# Side-chain edits at the interface of a minibinder and a Myxococcota hydrolase

## The starting design

The starting design was a helical minibinder of 93 residues, directed at a hydrolase from Myxococcota.

Target sequence: MKLVPANSVLVLVDIQERLVAAMSDERERVVKNAAILAEAADLLEIPVLVSEQYPRGLGGTVPALAAKLPESARVVKKVEFDACTNDAFRKALGAIGRSQVVLAGMEAHICVYQTARGLAAAGHEVHVPHDATCSRRLDHREQARGLWSAVGATPSITETVLFDWLGKAGGDAFKTISKLIR

Starting binder sequence: HHLRVSEEGQAELRRRTDRFVDEVDAAVESGDADAMERRLRAAEELREEVQDFYDAARRLGAPDAMIREAGLLIFTIDVMMAYLRRELRRVRQ

Predicted starting complex, target first:
């Protein structure tokens, strides 16, 4: 189904300093695309929810992404792989009250997959831009797309998400977002 | 050499894992391949101890939170090992 800004929430999973440092060569692309999604979400007034896995051990959200988060973004610290099993995350998501979730982050085959499964089981329409996900191993990220599909999530692309949100060419939002993806 | 399945044992493993994370950061910042290799060997030993604690906690029916934290520590150590291996390859180029 088409993504609509008014129905959407952006969920960024565990894009943290030490996790990123351990990721495959796709890590730079993932940080870039997550930042683009966050900037677009800010521009389009789409809520942003961020999870951090054990930040004492794995560090905080990387500065390049943190700098692009809207001021209203919520950051939830968790120890669960499936963010949906964390009480603070569930409460924040429920307060946001959006049916369409754009889900990005790492690892594609662990926290992203399990959270996609939890969100879909809870009745959310889940879209996962594959080029805003990575894993420590490329073959794990390759297989993760099939795992997302198997639980009812839609494997997507960052640009696909952005153009659904925009809906049409022209206007200030289109000009701004087009510059980000060039 | 196994820590007892208890709140004290759990806290000790957490402290050792947190210290190990700091030591890995220091080793990587130094650029010293030998220091990074020593941290990698230390990681294998620590991981084995946390794994033994995890397995014992499950066997003994410890609280879910204790088992979950041990699993989290194992995951954290595995991430740090992957980080060390990547940095070692980079330094050796």
């Amino acid at each position: 189904m088409k993504l609509v800004p008014a129905n959407s929430v952006l969920v960024l999973v565990d894009i943290q300093e030490r996790l990123v440092a351990a990721m495959s060569d796709e890590r730079e692309r993932v940080v870039k695309n997550a930042a683009i999604l966050a900037e677009a979400a800010d521009l389009l007034e789409i809520p942003v929810l961020v999870s951090e896995q054990y930040p004492r051990g794995l560090g905080g959200t990387v500065p390049a992404l943190a700098a692009k988060l809207p001021e209203s973004a919520r950051v939830v610290k968790k120890v669960e792989f499936d963010a949906c099993t964390n009480d603070a995350f569930r409460k924040a998501l429920g307060a946001i009250g959006r049916s369409q979730v754009v889900l990005a982050g790492m690892e594609a085959h662990i926290c992203v997959y399990q959270t996609a499964r939890g969100l879909a089981a809870a009745g959310h329409e889940v879209h996962v831009p594959h080029d805003a996900t990575c894993s420590r191993r490329l073959d794990h990220r390759e297989q993760a797309r099939g795992l997302w599909s198997a639980v009812g999530a839609t494997p997507s692309i960052t640009e696909t998400v952005l153009f659904d949100w925009l809906g049409k060419a022209g206007g200030d939002a289109f000009k701004t977002i087009s510059k980000l993806i060039r | 050499h196994h820590l007892r399945v208890s709140e004290e044992g759990q806290a000790e493993l957490r402290r050792r894992t947190d210290r190990f994370v700091d030591e890995v950061d220091a080793a990587v910042e130094s650029g010293d391949a030998d220091a990074m290799e020593r941290r990698l060997r230390a990681a294998e030993e620590l991981r084995e101890e946390v794994q033994d604690f995890y397995d014992a906690a499950r066997r003994l029916g410890a609280p879910d939170a204790m088992i979950r934290e041990a699993g989290l520590l194992i995951f954290t150590i595995d991430v740090m090992m992957a980080y060390l291996r990547r940095e070692l390859r980079r330094v050796r180029q």

The binder sat on the target through two helices. Helix 1 presented Asp18, Asp22 and Asp25 to the target's Arg56 and Arg18. Helix 3 laid mostly nonpolar side chains across the target's Leu19, Tyr54, Leu58 and Phe81, and its Arg86 reached the loop around target Met23. All structures and effects described here were computed by prediction, not measured, and real binding may differ.

Each design was made from the best one so far, called the current lead, and compared with it.

## Along helix 3

The first design carried Met81→Lys, at a helix 3 position with no steady target contact. Binding was predicted to be enhanced, and the edit was kept. The lysine did not engage the target either, although binder Arg86 gained contact with target Ala22. The contacts offered no clear explanation, and the effect may have been indirect.

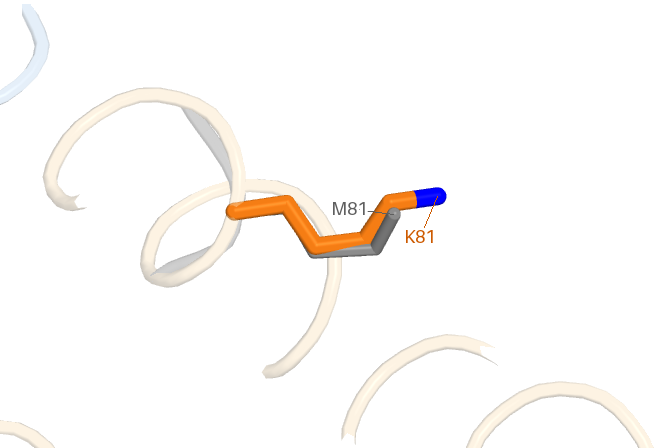
Met81→Lys, with the old side chain gray and the new one orange; target residues are blue in close-ups, but none is near enough to appear here. Each close-up shows one of several predicted models, with close polar atoms joined by dashes; the text follows the consensus of the predictions, so the two can differ.

Leu72→Glu replaced a leucine that rested against the target's Gln53, Tyr54 and Val79. The prediction judged it detrimental. The glutamate hydrogen-bonded to Gln53 and stayed against Tyr54, but lost Val79. The new bond probably did not repay the cost of placing a charge on a partly nonpolar surface.

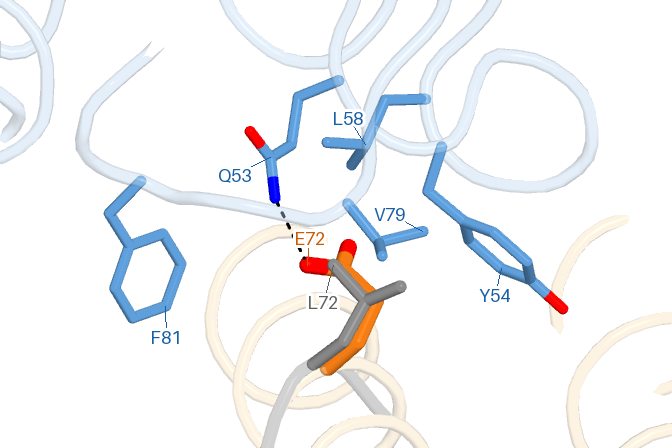
Leu72→Glu, with target Gln53, Tyr54, Leu58, Val79 and Phe81.

## The charged face of helix 1

Asp25→Ile changed a binder residue that formed a salt bridge with target Arg18. The predicted outlook for binding was strongly negative. Isoleucine still touched the arginine but could not pair with its charge. Binder Val21 also lost contact with that arginine, and binder Arg86 with target Ala22. The salt bridge seemed to help hold the surrounding interface in place.

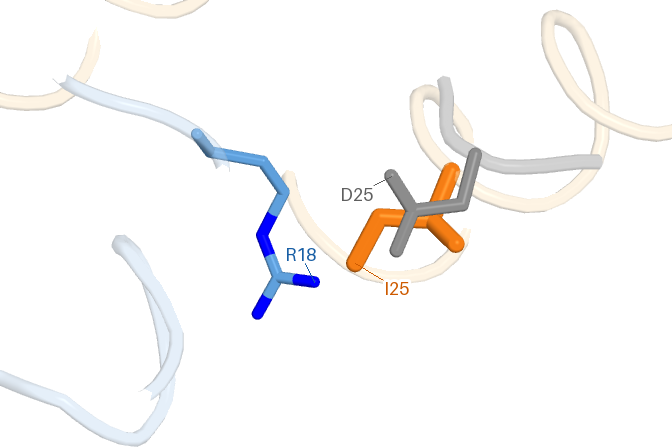
Asp25→Ile, with target Arg18.

Asp18→Lys reversed the charge of a binder residue that hydrogen-bonded to target Tyr54 and formed a salt bridge with target Arg56. Predicted affinity was severely compromised. The lysine found no steady partner, binder Asp22 lost its own bridge to Arg56, and binder Thr76 came away from Tyr54. Binder Arg14 now lay near Arg56 as well, so repulsion had probably replaced attraction at this site.

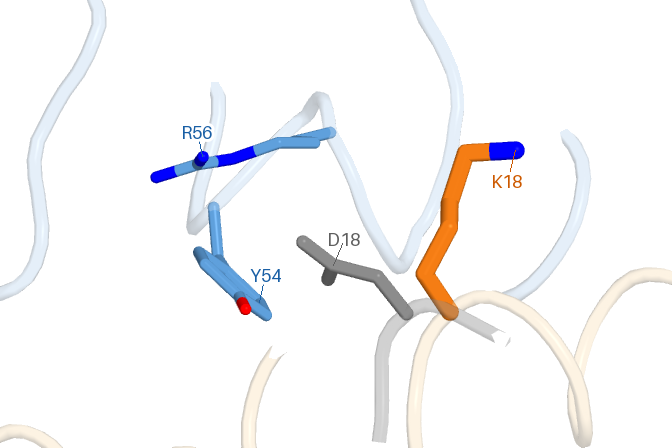
Asp18→Lys, with target Tyr54 and Arg56.

## The middle of helix 3

Phe75→Leu shrank a side chain that nestled among the target's Leu19, Leu58 and Phe81. Carrying this edit, the binder was expected to interact far more weakly than the current lead. Leucine retained only Phe81, and contacts shifted elsewhere, with binder Val21 leaving target Arg18 and binder Arg90 approaching the like-charged target Arg27. The smaller side chain apparently could not span the pocket.

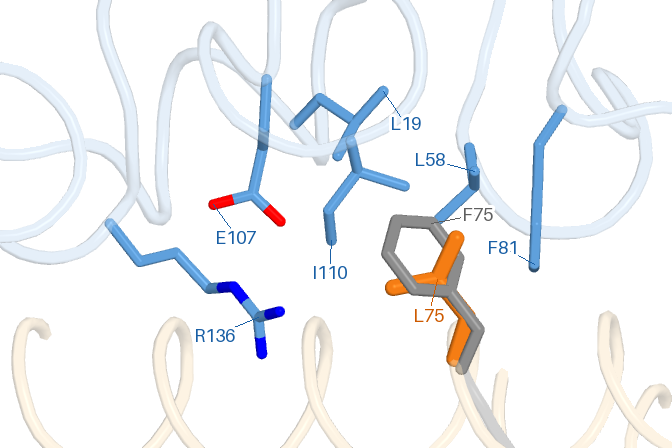
Phe75→Leu, with target Leu19, Leu58, Phe81, Glu107, Ile110 and Arg136.

Ala82→Arg enlarged a binder residue that lay against target Arg136. Modelled binding was diminished. The new arginine touched the target's Ala22 and Arg136 and hydrogen-bonded to the backbone of both, while binder Arg86 lost its contact with Ala22. Crowding, or an added positive charge beside Arg136, may have outweighed the extra bonds.

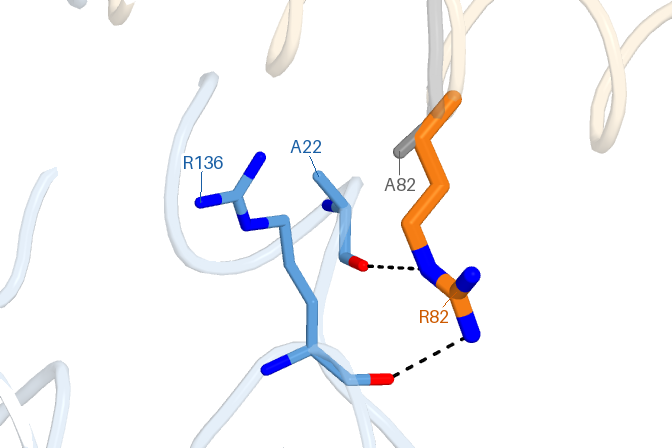
Ala82→Arg, with target Ala22 and Arg136.

Phe75→Tyr added a hydroxyl to the ring that sat among target Leu19, Leu58 and Phe81. The computed verdict was beneficial, and this design became the current lead. Tyrosine kept Leu19 and Phe81, gave up Leu58, reached target Ile110 and hydrogen-bonded to target Glu107. Taken with the leucine result, this suggested a pocket that suits an aromatic ring and offers a polar partner at its tip.

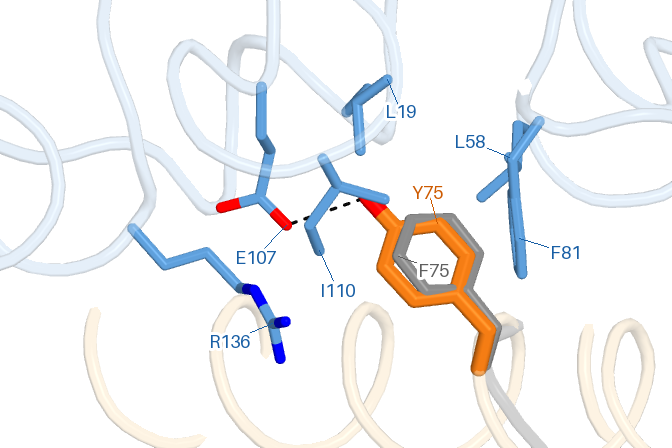
Phe75→Tyr, with target Leu19, Leu58, Phe81, Glu107, Ile110 and Arg136.

## Helix 1 opposite target Arg56

Asp18→His altered the binder aspartate that, in the current lead, hydrogen-bonded to target Tyr54 and lay against target Arg56. The predicted effect on binding was negative. Histidine preserved both contacts, so the loss probably came from removing a negative charge near the arginine. This fitted the larger penalty for lysine, which reversed the charge and lost the contacts too.

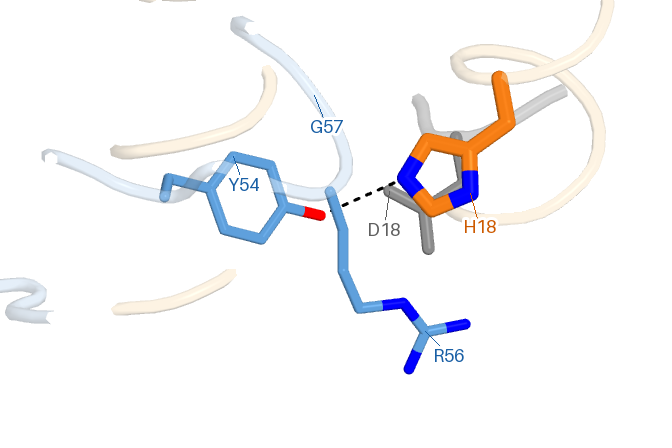
Asp18→His, with target Tyr54, Arg56 and Gly57.

Asp22→Gly removed a binder side chain that formed a salt bridge with target Arg56. Affinity was computed to fall. Glycine made no steady contact with the target. The missing ion pair was the likeliest cause, although glycine also tends to destabilize helices.

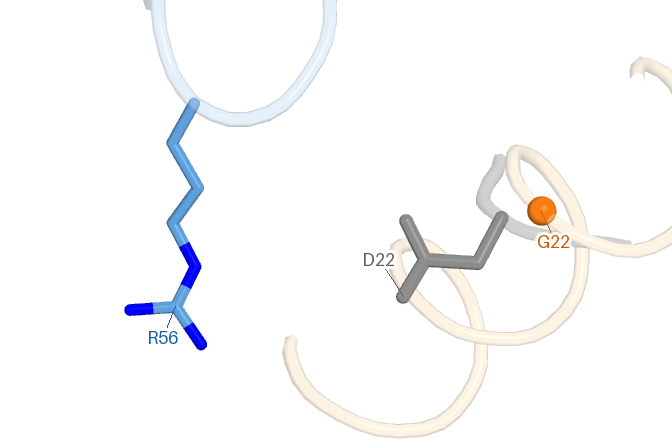
Asp22→Gly, with target Arg56.

## Nonpolar contacts on both helices

Leu72→Val shortened the binder residue next to the target's Gln53, Tyr54 and Val79. The resulting interaction was predicted to be stronger than that of the current lead, and the edit was carried forward. Valine kept Tyr54 and Val79 and exchanged Gln53 for target Phe81. Binder Tyr75 and Thr76 now met target Leu58, and binder Arg68 met target Val79. A compact side chain may have let helix 3 settle closer while, unlike glutamate, keeping the patch nonpolar.

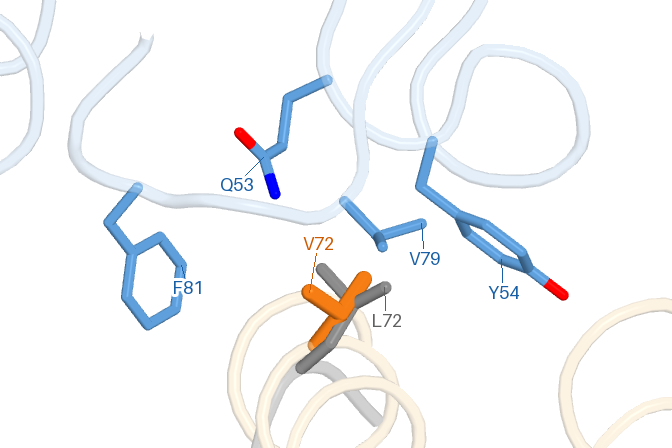
Leu72→Val, with target Gln53, Tyr54, Val79 and Phe81.

Val79→Ser changed the binder valine that covered the target's Leu19 and Leu58. Binding was expected to be reduced. Serine only grazed these leucines and the nearby target Ala22 and Arg136. Binder Arg86 gained a hydrogen bond to the backbone of target Ala21, but this apparently did not offset the lost hydrophobic packing.

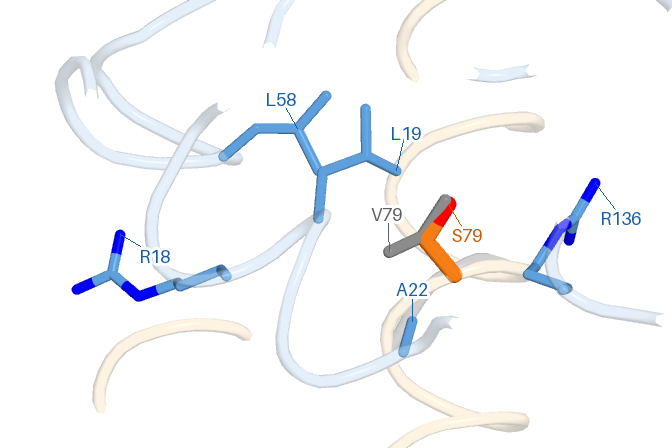
Val79→Ser, with target Arg18, Leu19, Ala22, Leu58 and Arg136.

Val21→Arg replaced a helix 1 residue that lay against the target's Arg18 and Gly57. The prediction classed it as detrimental. The new arginine touched Gly57 and hydrogen-bonded to the backbone of target Arg56, but brought its charge close to Arg18. Binder Asp22 lost its bridge to Arg56, and binder Met80 lost contact with Arg18. A long cationic side chain probably disturbed both target arginines.

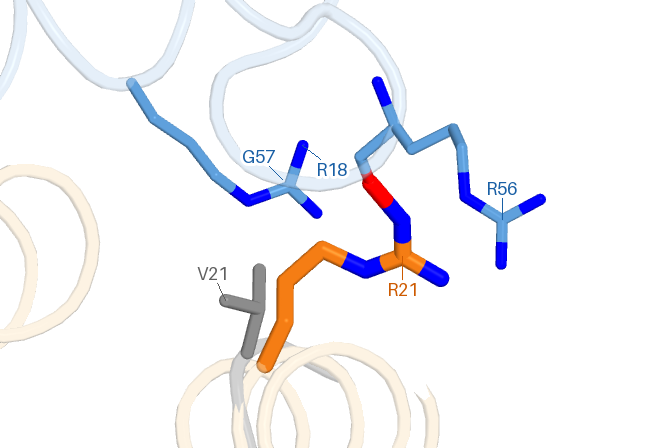
Val21→Arg, with target Arg18, Arg56 and Gly57.

## Around the edges of the interface

Tyr83→Arg exchanged a helix 3 ring that rested on the target's Ala21 and Ala22. The predicted outlook was positive, and this design became the current lead. Arginine kept both contacts, plausibly through the nonpolar part of its side chain, while placing its charge near target Arg18. The contacts did not account for the gain, but suggested that a ring was unnecessary here.

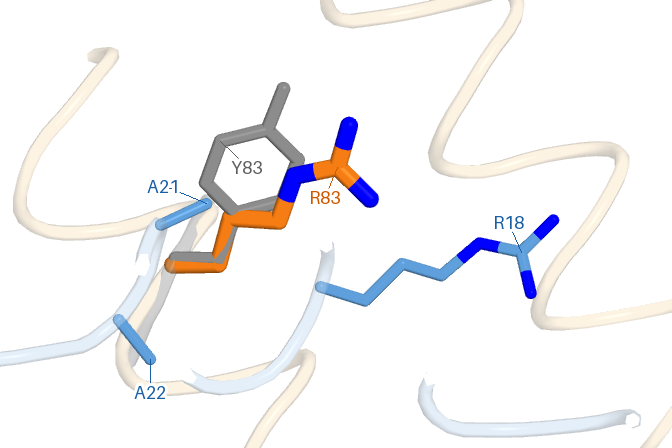
Tyr83→Arg, with target Arg18, Ala21 and Ala22.

Glu7→Pro fell early in helix 1, where the glutamate had no steady target contact. Predicted affinity was essentially unaltered, and the edit was not kept. Proline likewise stayed clear of the target. It often disrupts helices but is better tolerated near their start, which may explain the neutral result.

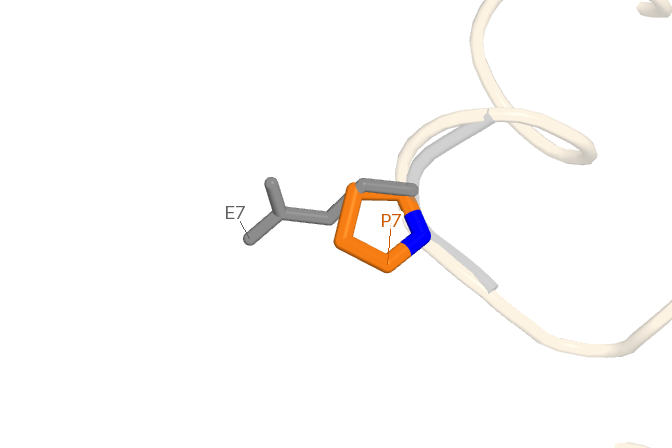
Glu7→Pro, with no target residue near enough to be drawn.

Met80→Asp replaced a binder methionine that leaned on target Arg18. With this edit, the modelled interaction was weaker than that of the current lead. Aspartate made only marginal contact with the arginine and formed no salt bridge. Binder Arg83 came against Arg18, and binder Arg86 lost its packing with target Met23. Opposite charge was apparently no substitute for methionine's reach and nonpolar surface.

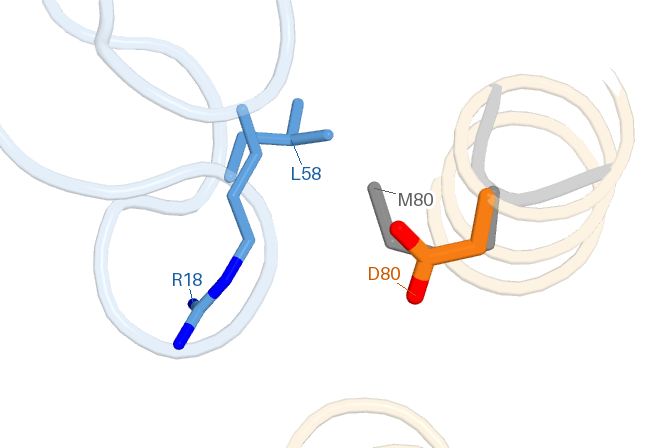
Met80→Asp, with target Arg18 and Leu58.

Arg68→Lys changed a helix 3 residue that touched target Val79 and formed a salt bridge with target Glu80. Binding was predicted to be largely unaffected, and the arginine was retained. Lysine lost Val79 but preserved the bridge, suggesting that either positive side chain could serve.

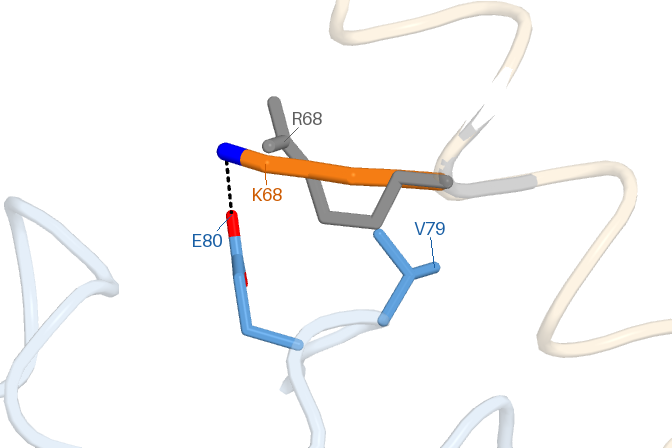
Arg68→Lys, with target Val79 and Glu80.

## The best design

The best design combined Leu72→Val/Phe75→Tyr/Met81→Lys/Tyr83→Arg. It was predicted to bind far better than the starting design, and its interface was modelled with confidence.

Final binder sequence: HHLRVSEEGQAELRRRTDRFVDEVDAAVESGDADAMERRLRAAEELREEVQDFYDAARRLGAPDAMIREAGVLIYTIDVMKARLRRELRRVRQ

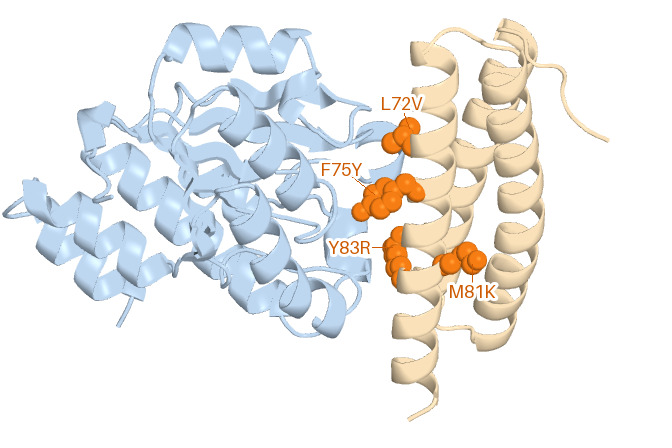
The final complex, with the target pale blue, the binder pale orange and the side chains that differ from the start shown as orange spheres.

## What the target wants from a binder

The predictions favored an acidic helix 1, with aspartates at binder positions 18, 22 and 25 facing the target's Arg56 and Arg18, and valine over arginine at position 21. On helix 3 they favored tyrosine at 75, filling the pocket and bonding to target Glu107, flanked by valines at 72 and 79. Methionine was preferred at binder position 80, lysine at 81, a small alanine at 82 and arginine at 83, although the gains at 81 and 83 remained unexplained. Either arginine or lysine suited position 68, opposite target Glu80.

The predictions disfavored removing or reversing the helix 1 charges, shrinking the aromatic side chain at binder position 75, putting glutamate, serine or aspartate in place of the nonpolar residues at 72, 79 and 80, and introducing arginine at 21 or 82. New hydrogen bonds generally did not help when they came at the cost of existing packing or ion pairs.